Our starting design is a 78-residue minibinder that lays its second and third helices against a response regulator receiver domain protein from Bacteroidota.

The target: MKRKLNSILLVDDDPDDNFYHQIVINKMNMVNQIDIAANGIEALAYLKKEECVAPDIIFLDLNMPKMNGWEFLEEYKHLGISVKAKVLIVILTTSANPDDIKRAKEIEDVTGFETKPLTKELLREILEQHFQDYL

The starting binder: SLEEEYREAKRIKEEVLREYEKKVKKKDRKELERFLFNLFPLIFRSLKENGGTKLTLEEVREMLEDLAEEVVKRLRQQ

Structure prediction before any mutation:
């Protein structure tokens, strides 16, 4: 890549999934920093920090304690344009429920809906579609 | 069949475990095994066509090796 992404935020309460997905992302040498939020509340706090530089990509799990992925998206839509204009949100979840896919497509802030695991192939597809000038 | 793919993927996991457990202290071998056991269902899902990307058994082996390599690296630094 000519240029690395600045950061990726993994929003997922499963430490094994987070551990593995960091391995996959780091093997591609595509990003400077990976941050983790264990639920929607932590993810919102991360995005609202005064010193926060918005992540380039959020990988968002739907099934989380305290604030699930759908609840996070509801709060996210009210964030300022300076955050939202820079961030791609990809839902990354255990299984492709048709109702969840339909619901995700109706949410303007959501760029993609994919099943776990995050793979090198999926990451390459995202880079080619949305970050072509970084390749 | 899916059952045959599961059994072959599980055999691959055991082969990766046997190869990489020699690279850590005996006390750490159970921890390596636990990581591979816990993450195998996630990695095996990559073979399924149930809404996900389908990968070959050779690619699944690469995924398991990448996991084992990172776990060994972390255990050696303790």
């Amino acid at each position: 890549m000519k240029r690395k992404l600045n950061s990726i935020l993994l929003v997922d309460d499963d430490p094994d999934d987070n551990f593995y997905h960091q391995i996959v992302i780091n093997k591609m040498n595509m990003v400077n920093q990976i941050d983790i939020a264990a639920n929607g509340i932590e993810a919102l706090a991360y995005l609202k920090k005064e010193e926060c530089v918005a992540p380039d990509i959020i990988f968002l799990d739907l099934n989380m304690p305290k604030m699930n992925g759908w609840e996070f998206l509801e709060e996210y839509k009210h964030l300022g344009i300076s955050v939202k204009a820079k961030v791609l949100i990809v839902i990354l979840t255990t299984s492709a429920n048709p109702d969840d896919i339909k619901r995700a497509k109706e949410i303007e802030d959501v760029t993609g809906f994919e099943t776990k695991p995050l793979t090198k192939e999926l990451l390459r597809e995202i880079l080619e579609q949305h970050f072509q000038d970084y390749l | 069949s899916l059952e045959e793919e599961y059994r072959e993927a599980k055999r691959i996991k055991e082969e990766v475990l046997r190869e990489y457990e020699k690279k850590v202290k005996k006390k750490d071998r159970k921890e390596l095994e636990r990581f591979l056991f816990n993450l195998f269902p996630l990695i095996f899902r990559s073979l399924k066509e149930n809404g996900g990307t389908k990968l070959t058994l050779e690619e699944v082996r690469e995924m398991l090796e990448d996991l084992a390599e990172e776990v060994v690296k972390r255990l050696r630094q303790q």

The binder's Phe35, Leu39, Leu42, Ile43, Met63 and Leu67 gather around the target's Phe19 and Tyr20, while acidic side chains on helix 3 pair with the target's Lys27 and Lys120. Every structure and outcome here comes from prediction, not measurement. We compare each mutant with the baseline, the best design so far, and the residues we mutate are always the binder's.

## R45I

Arg45, on helix 2, only grazes the target's Thr94, Lys116 and Pro117. The R45I mutant is predicted to bind far less tightly than the baseline. It has no reliable pose, and such light contacts hardly explain the loss.

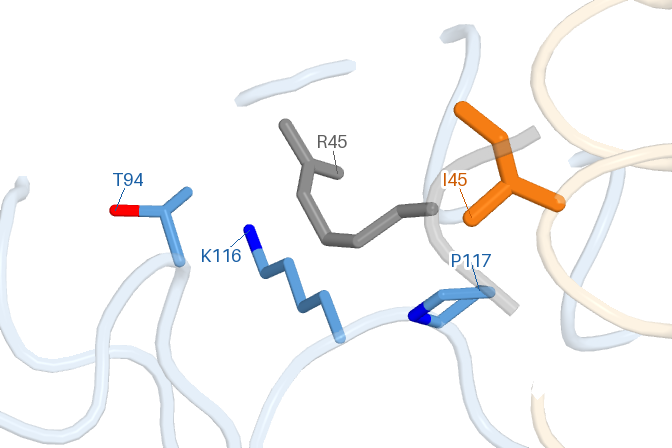
R45I beside the target's Thr94, Lys116 and Pro117, with the old side chain gray, the new one orange and target residues blue. Each close-up shows one of several predicted models, with close polar atoms joined by dashes; the text counts only contacts that most of the models share.

## E59Q

Glu59, on helix 3, sits near the target's Glu121, another negative charge. If the binder takes on E59Q, its predicted engagement is greatly enhanced. Gln59 hydrogen-bonds to Glu121, so the neutral amide probably turns repulsion into attraction. We carry it forward.

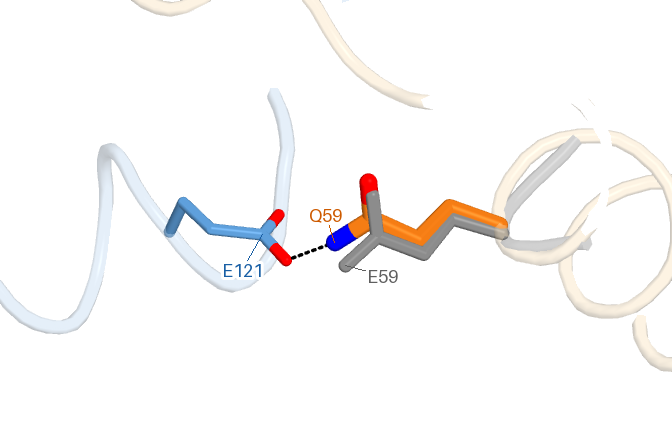
E59Q with the target's Glu121.

## L42Q, R45Y and L67W

Leu42 packs against the target's Asp17, Tyr20, Lys116 and Pro117, Arg45 skims the surface nearby, and Leu67 rests on Phe19. The computed call for these mutations is much weaker binding, with no dependable pose. Burying a polar glutamine or fitting larger rings could each be costly.

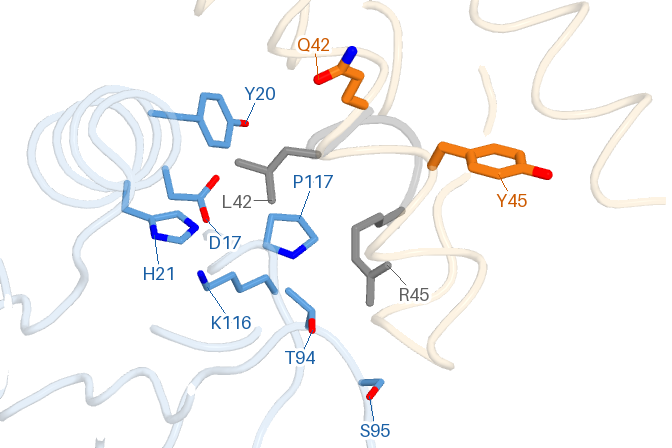
L42Q and R45Y, overlaid on the baseline pose, near the target's Tyr20, Thr94, Lys116 and Pro117.

## E62M

Glu62 forms a salt bridge with the target's Lys120. E62M is predicted to be strongly unfavorable. The mutant cannot be placed with confidence, and since methionine has no charge, that ion pair probably matters. The baseline stands.

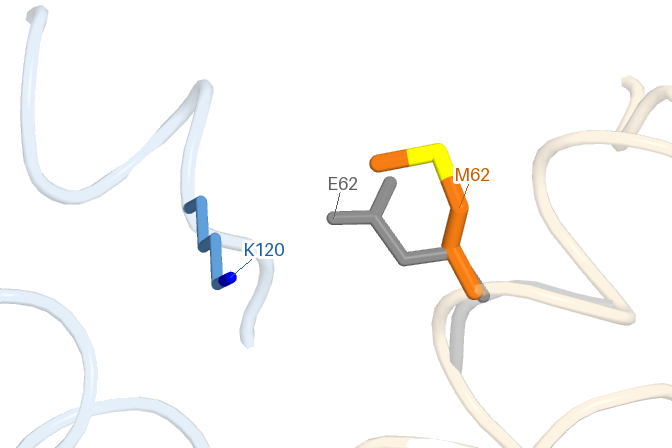
E62M with the target's Lys120.

## S46T, L55E and L67F

Ser46 touches the target's Pro117, the loop residue Leu55 lies against Thr119 and Glu121, and Leu67 meets Phe19. The modelled complex is far weaker than the baseline and has no settled arrangement. Glu55 may restore repulsion with Glu121, though either companion mutation could also be responsible.

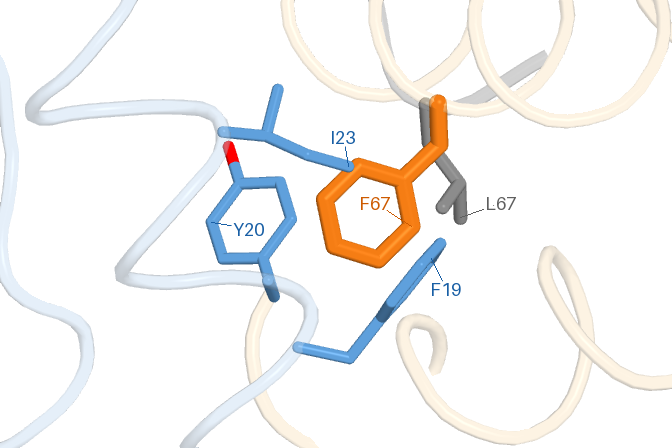
L67F, overlaid on the baseline pose, with the target's Phe19, Tyr20 and Ile23.

## E49I and V71T

Glu49, in a loop, makes no lasting contact with the target, while Val71 leans on Phe19. With both mutations, we expect engagement to be severely impaired. No trustworthy pose emerges. Threonine makes a hydrophobic contact more polar, but this pair cannot tell us whether that is the cause.

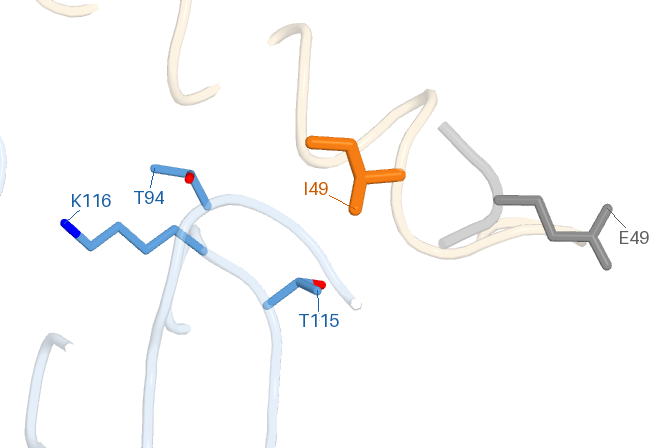
E49I, overlaid on the baseline pose, near the target's Thr94, Thr115 and Lys116.

## L42W, S46E and D66R

Leu42 and Ser46 both meet the target's Pro117, and Asp66 forms salt bridges with Lys27 and Lys120. The prediction here is greatly weakened binding, without a convincing pose. Arginine would face positive charges, and the other mutations add bulk near Pro117, so several explanations are plausible.

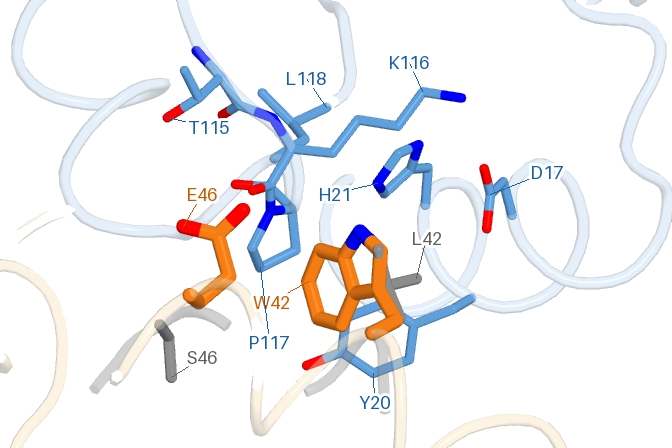
L42W and S46E, overlaid on the baseline pose, near the target's Tyr20, Lys116 and Pro117.

## M63F and L67I

Met63 rests on the target's Tyr20, and Leu67 on Phe19. Together, these mutations are computed to be highly unfavorable, and the binder's placement becomes uncertain. Both remain hydrophobic, which suggests that shape matters here too. We keep the baseline.

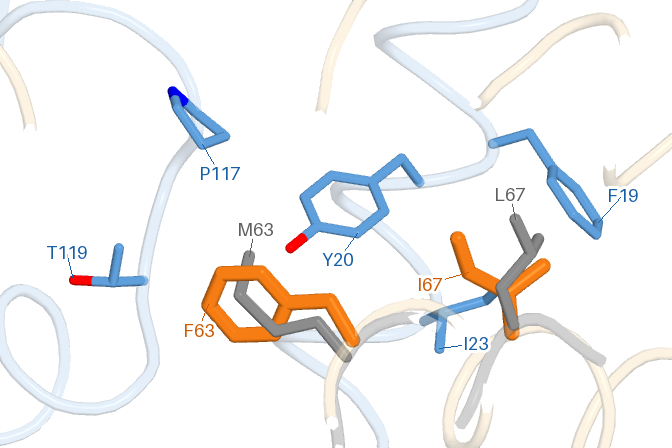
M63F and L67I with the target's Phe19, Tyr20 and Ile23.

## L42I

Now Leu42 changes alone, where it meets the target's Asp17, Tyr20, Lys116 and Pro117. The mutant is predicted to bind much less tightly and lacks a reliable pose. Isoleucine is the same size but branches next to the backbone, which may suit this site and its helix poorly.

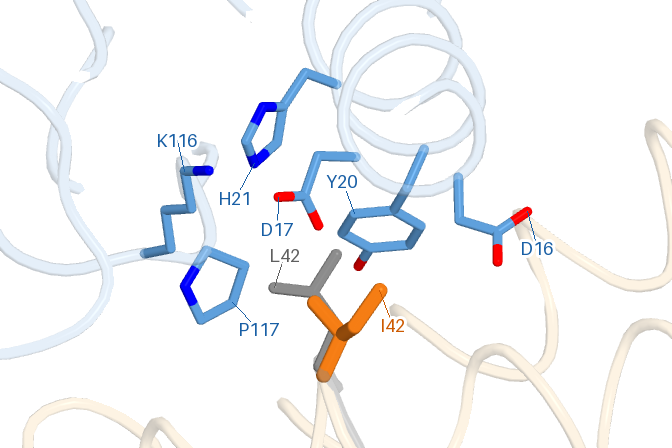
L42I among the target's Asp17, Tyr20, Lys116 and Pro117.

## E62Q and E69D

Glu62 pairs with the target's Lys120, and Glu69 with Lys27. If the binder takes both mutations, its modelled engagement falls sharply, leaving no clear pose. Losing the charge at 62 echoes E62M, although the shorter reach of Asp69 may contribute.

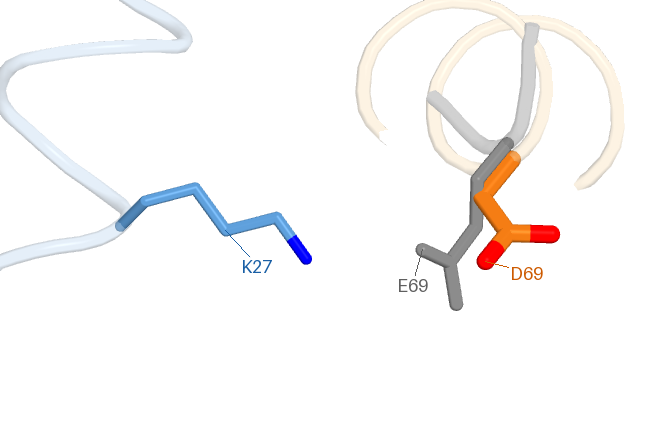
E69D, overlaid on the baseline pose, with the target's Lys27.

## N50H and R74Q

Asn50, in a loop, lies against the target's Thr115, and Arg74 against Phe19. The computed call is improved binding over the baseline. His50 and Gln74 keep those same partners, so the contacts don't reveal which helps or why. Both join the baseline.

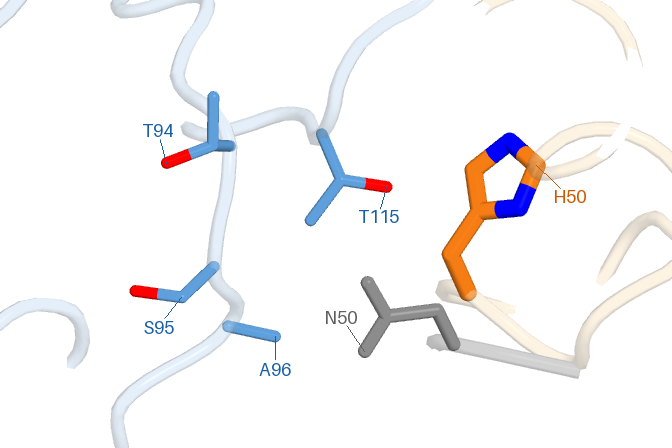
N50H near the target's Thr94, Ser95, Ala96 and Thr115.

## L42M and E69K

Leu42 sits between the target's Asp17, Tyr20, Lys116 and Pro117, while Glu69 pairs with Lys27. This combination is predicted to be strongly unfavorable. Met42 keeps all but Asp17, and the binder's Arg34 and Asn38 gain bonds to the target's Asp16. However, Lys69 has no steady partner, and Leu55 leaves the target's Thr119. Repulsion between Lys69 and Lys27 is a plausible cause, and we keep neither mutation.

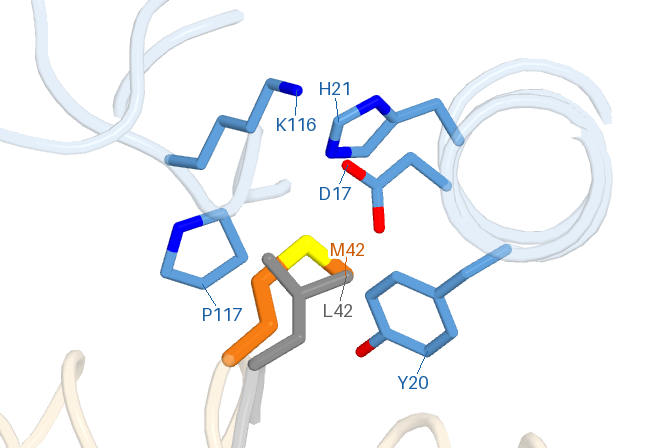
L42M with the target's Asp17, Tyr20, Lys116 and Pro117.

## F35L, L42M and V71T

Phe35 and Val71 both touch the target's Phe19, and Leu42 occupies its site by Tyr20 and Pro117. This mutant is predicted to bind more tightly than the baseline, so all three mutations go forward.

Leu35 reaches Asp16 as well as Phe19, Thr71 only brushes Phe19, and the binder's Glu70 now packs there. Met42 again lets go of Asp17, while Arg34 gains a salt bridge and Asn38 a hydrogen bond to Asp16. Those bonds appear in both Met42 mutants, hinting that its flexible chain lets helix 2 settle differently, though no mutation earns sole credit. The Glu69 salt bridge disappears here too, so its loss alone seems unlikely to explain the previous result.

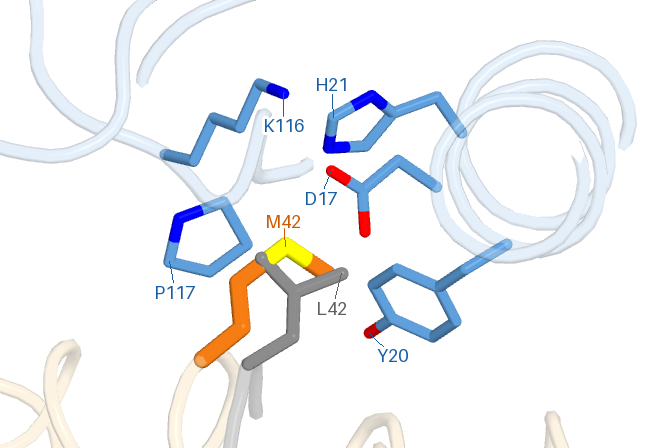
L42M near the target's Asp17, Tyr20, His21, Lys116 and Pro117.

## M63V

Met63 lies against the target's Tyr20. With M63V, we expect engagement to be badly impaired. Val63 still touches Tyr20, but Leu55 and Gln59 lose the target's Glu121, and Glu62 loses Lys120. Methionine's long, unbranched chain may position this whole stretch of the binder, so it stays.

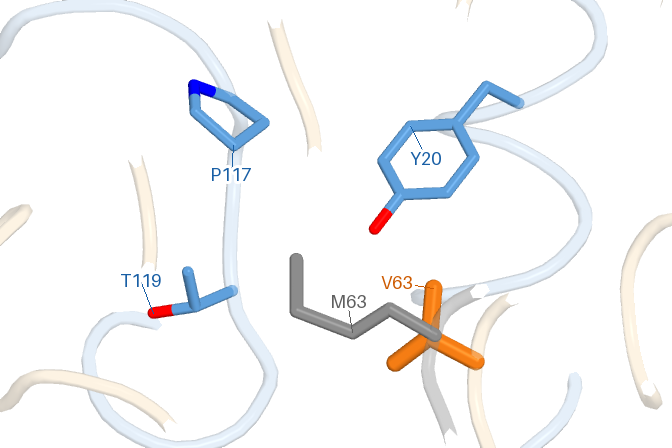
M63V with the target's Tyr20, Pro117 and Thr119.

## R34E

Arg34, on helix 2, now forms a salt bridge with the target's Asp16. The computed call for R34E is far weaker binding, with no secure pose. Reversing the charge probably replaces attraction with repulsion, and we retain arginine.

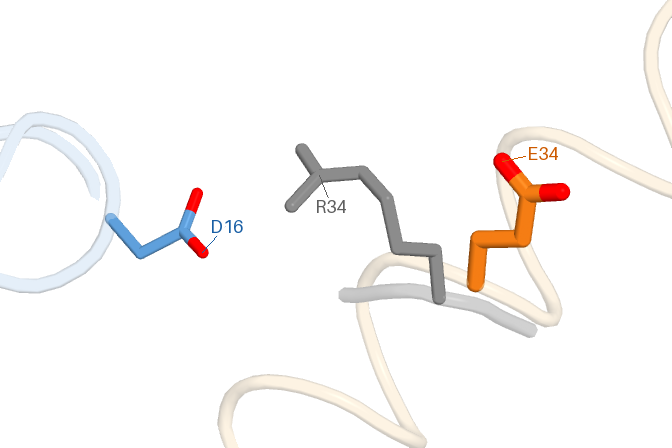
R34E with the target's Asp16.

## E49I

Glu49 still has no steady partner on the target, and this time it changes alone. E49I is predicted to be favorable, and we keep it. Ile49 makes no lasting contact either, so the interface offers no explanation. E49I and V71T fared poorly together earlier, yet both now belong to the baseline, so their effects apparently depend on the surrounding sequence.

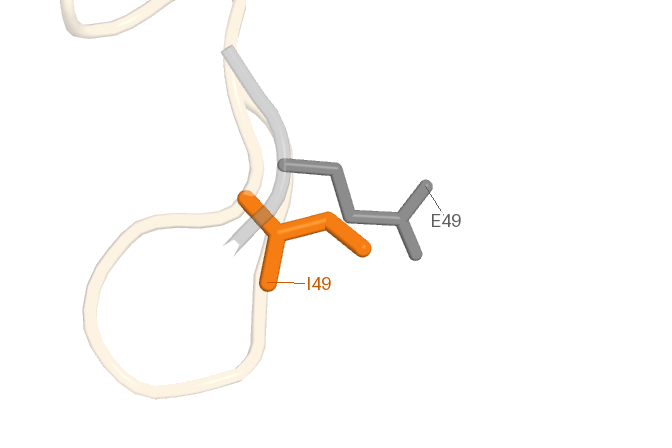
E49I, with no target residue close enough to be drawn.

## What this target wants

The best design carries F35L, L42M, E49I, N50H, E59Q, V71T and R74Q. It has a confidently modelled interface and is predicted to bind far better than the start.

Its sequence: SLEEEYREAKRIKEEVLREYEKKVKKKDRKELERLLFNLFPMIFRSLKIHGGTKLTLEQVREMLEDLAEETVKQLRQQ

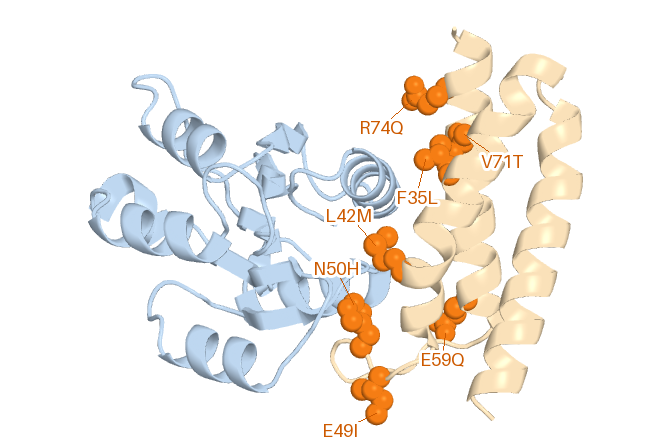
The final complex, with the target pale blue, the binder pale orange and side chains that differ from the start as orange spheres.

The predictions favor a well-fitted hydrophobic center over the target's Phe19, Tyr20 and Pro117, built from the binder's Leu35, Leu39, Met42, Ile43, Met63 and Leu67. Avoid isoleucine at 42 and valine at 63. Larger aromatic replacements in this center also fare poorly, though they are only tested in combinations.

Around that center, the predictions favor complementary polar groups. The binder's Arg34 and Asn38 meet the target's Asp16, neutral Gln59 meets Glu121, and acidic Glu62, Asp66 and Glu69 meet Lys120 and Lys27. Keep Arg45, which in the final model hydrogen-bonds to the target's backbone at Lys116, as His50 does at Thr115. Above all, preserve the negative charge at 62 and avoid placing like charges opposite the target's Asp16, Glu121 or interface lysines.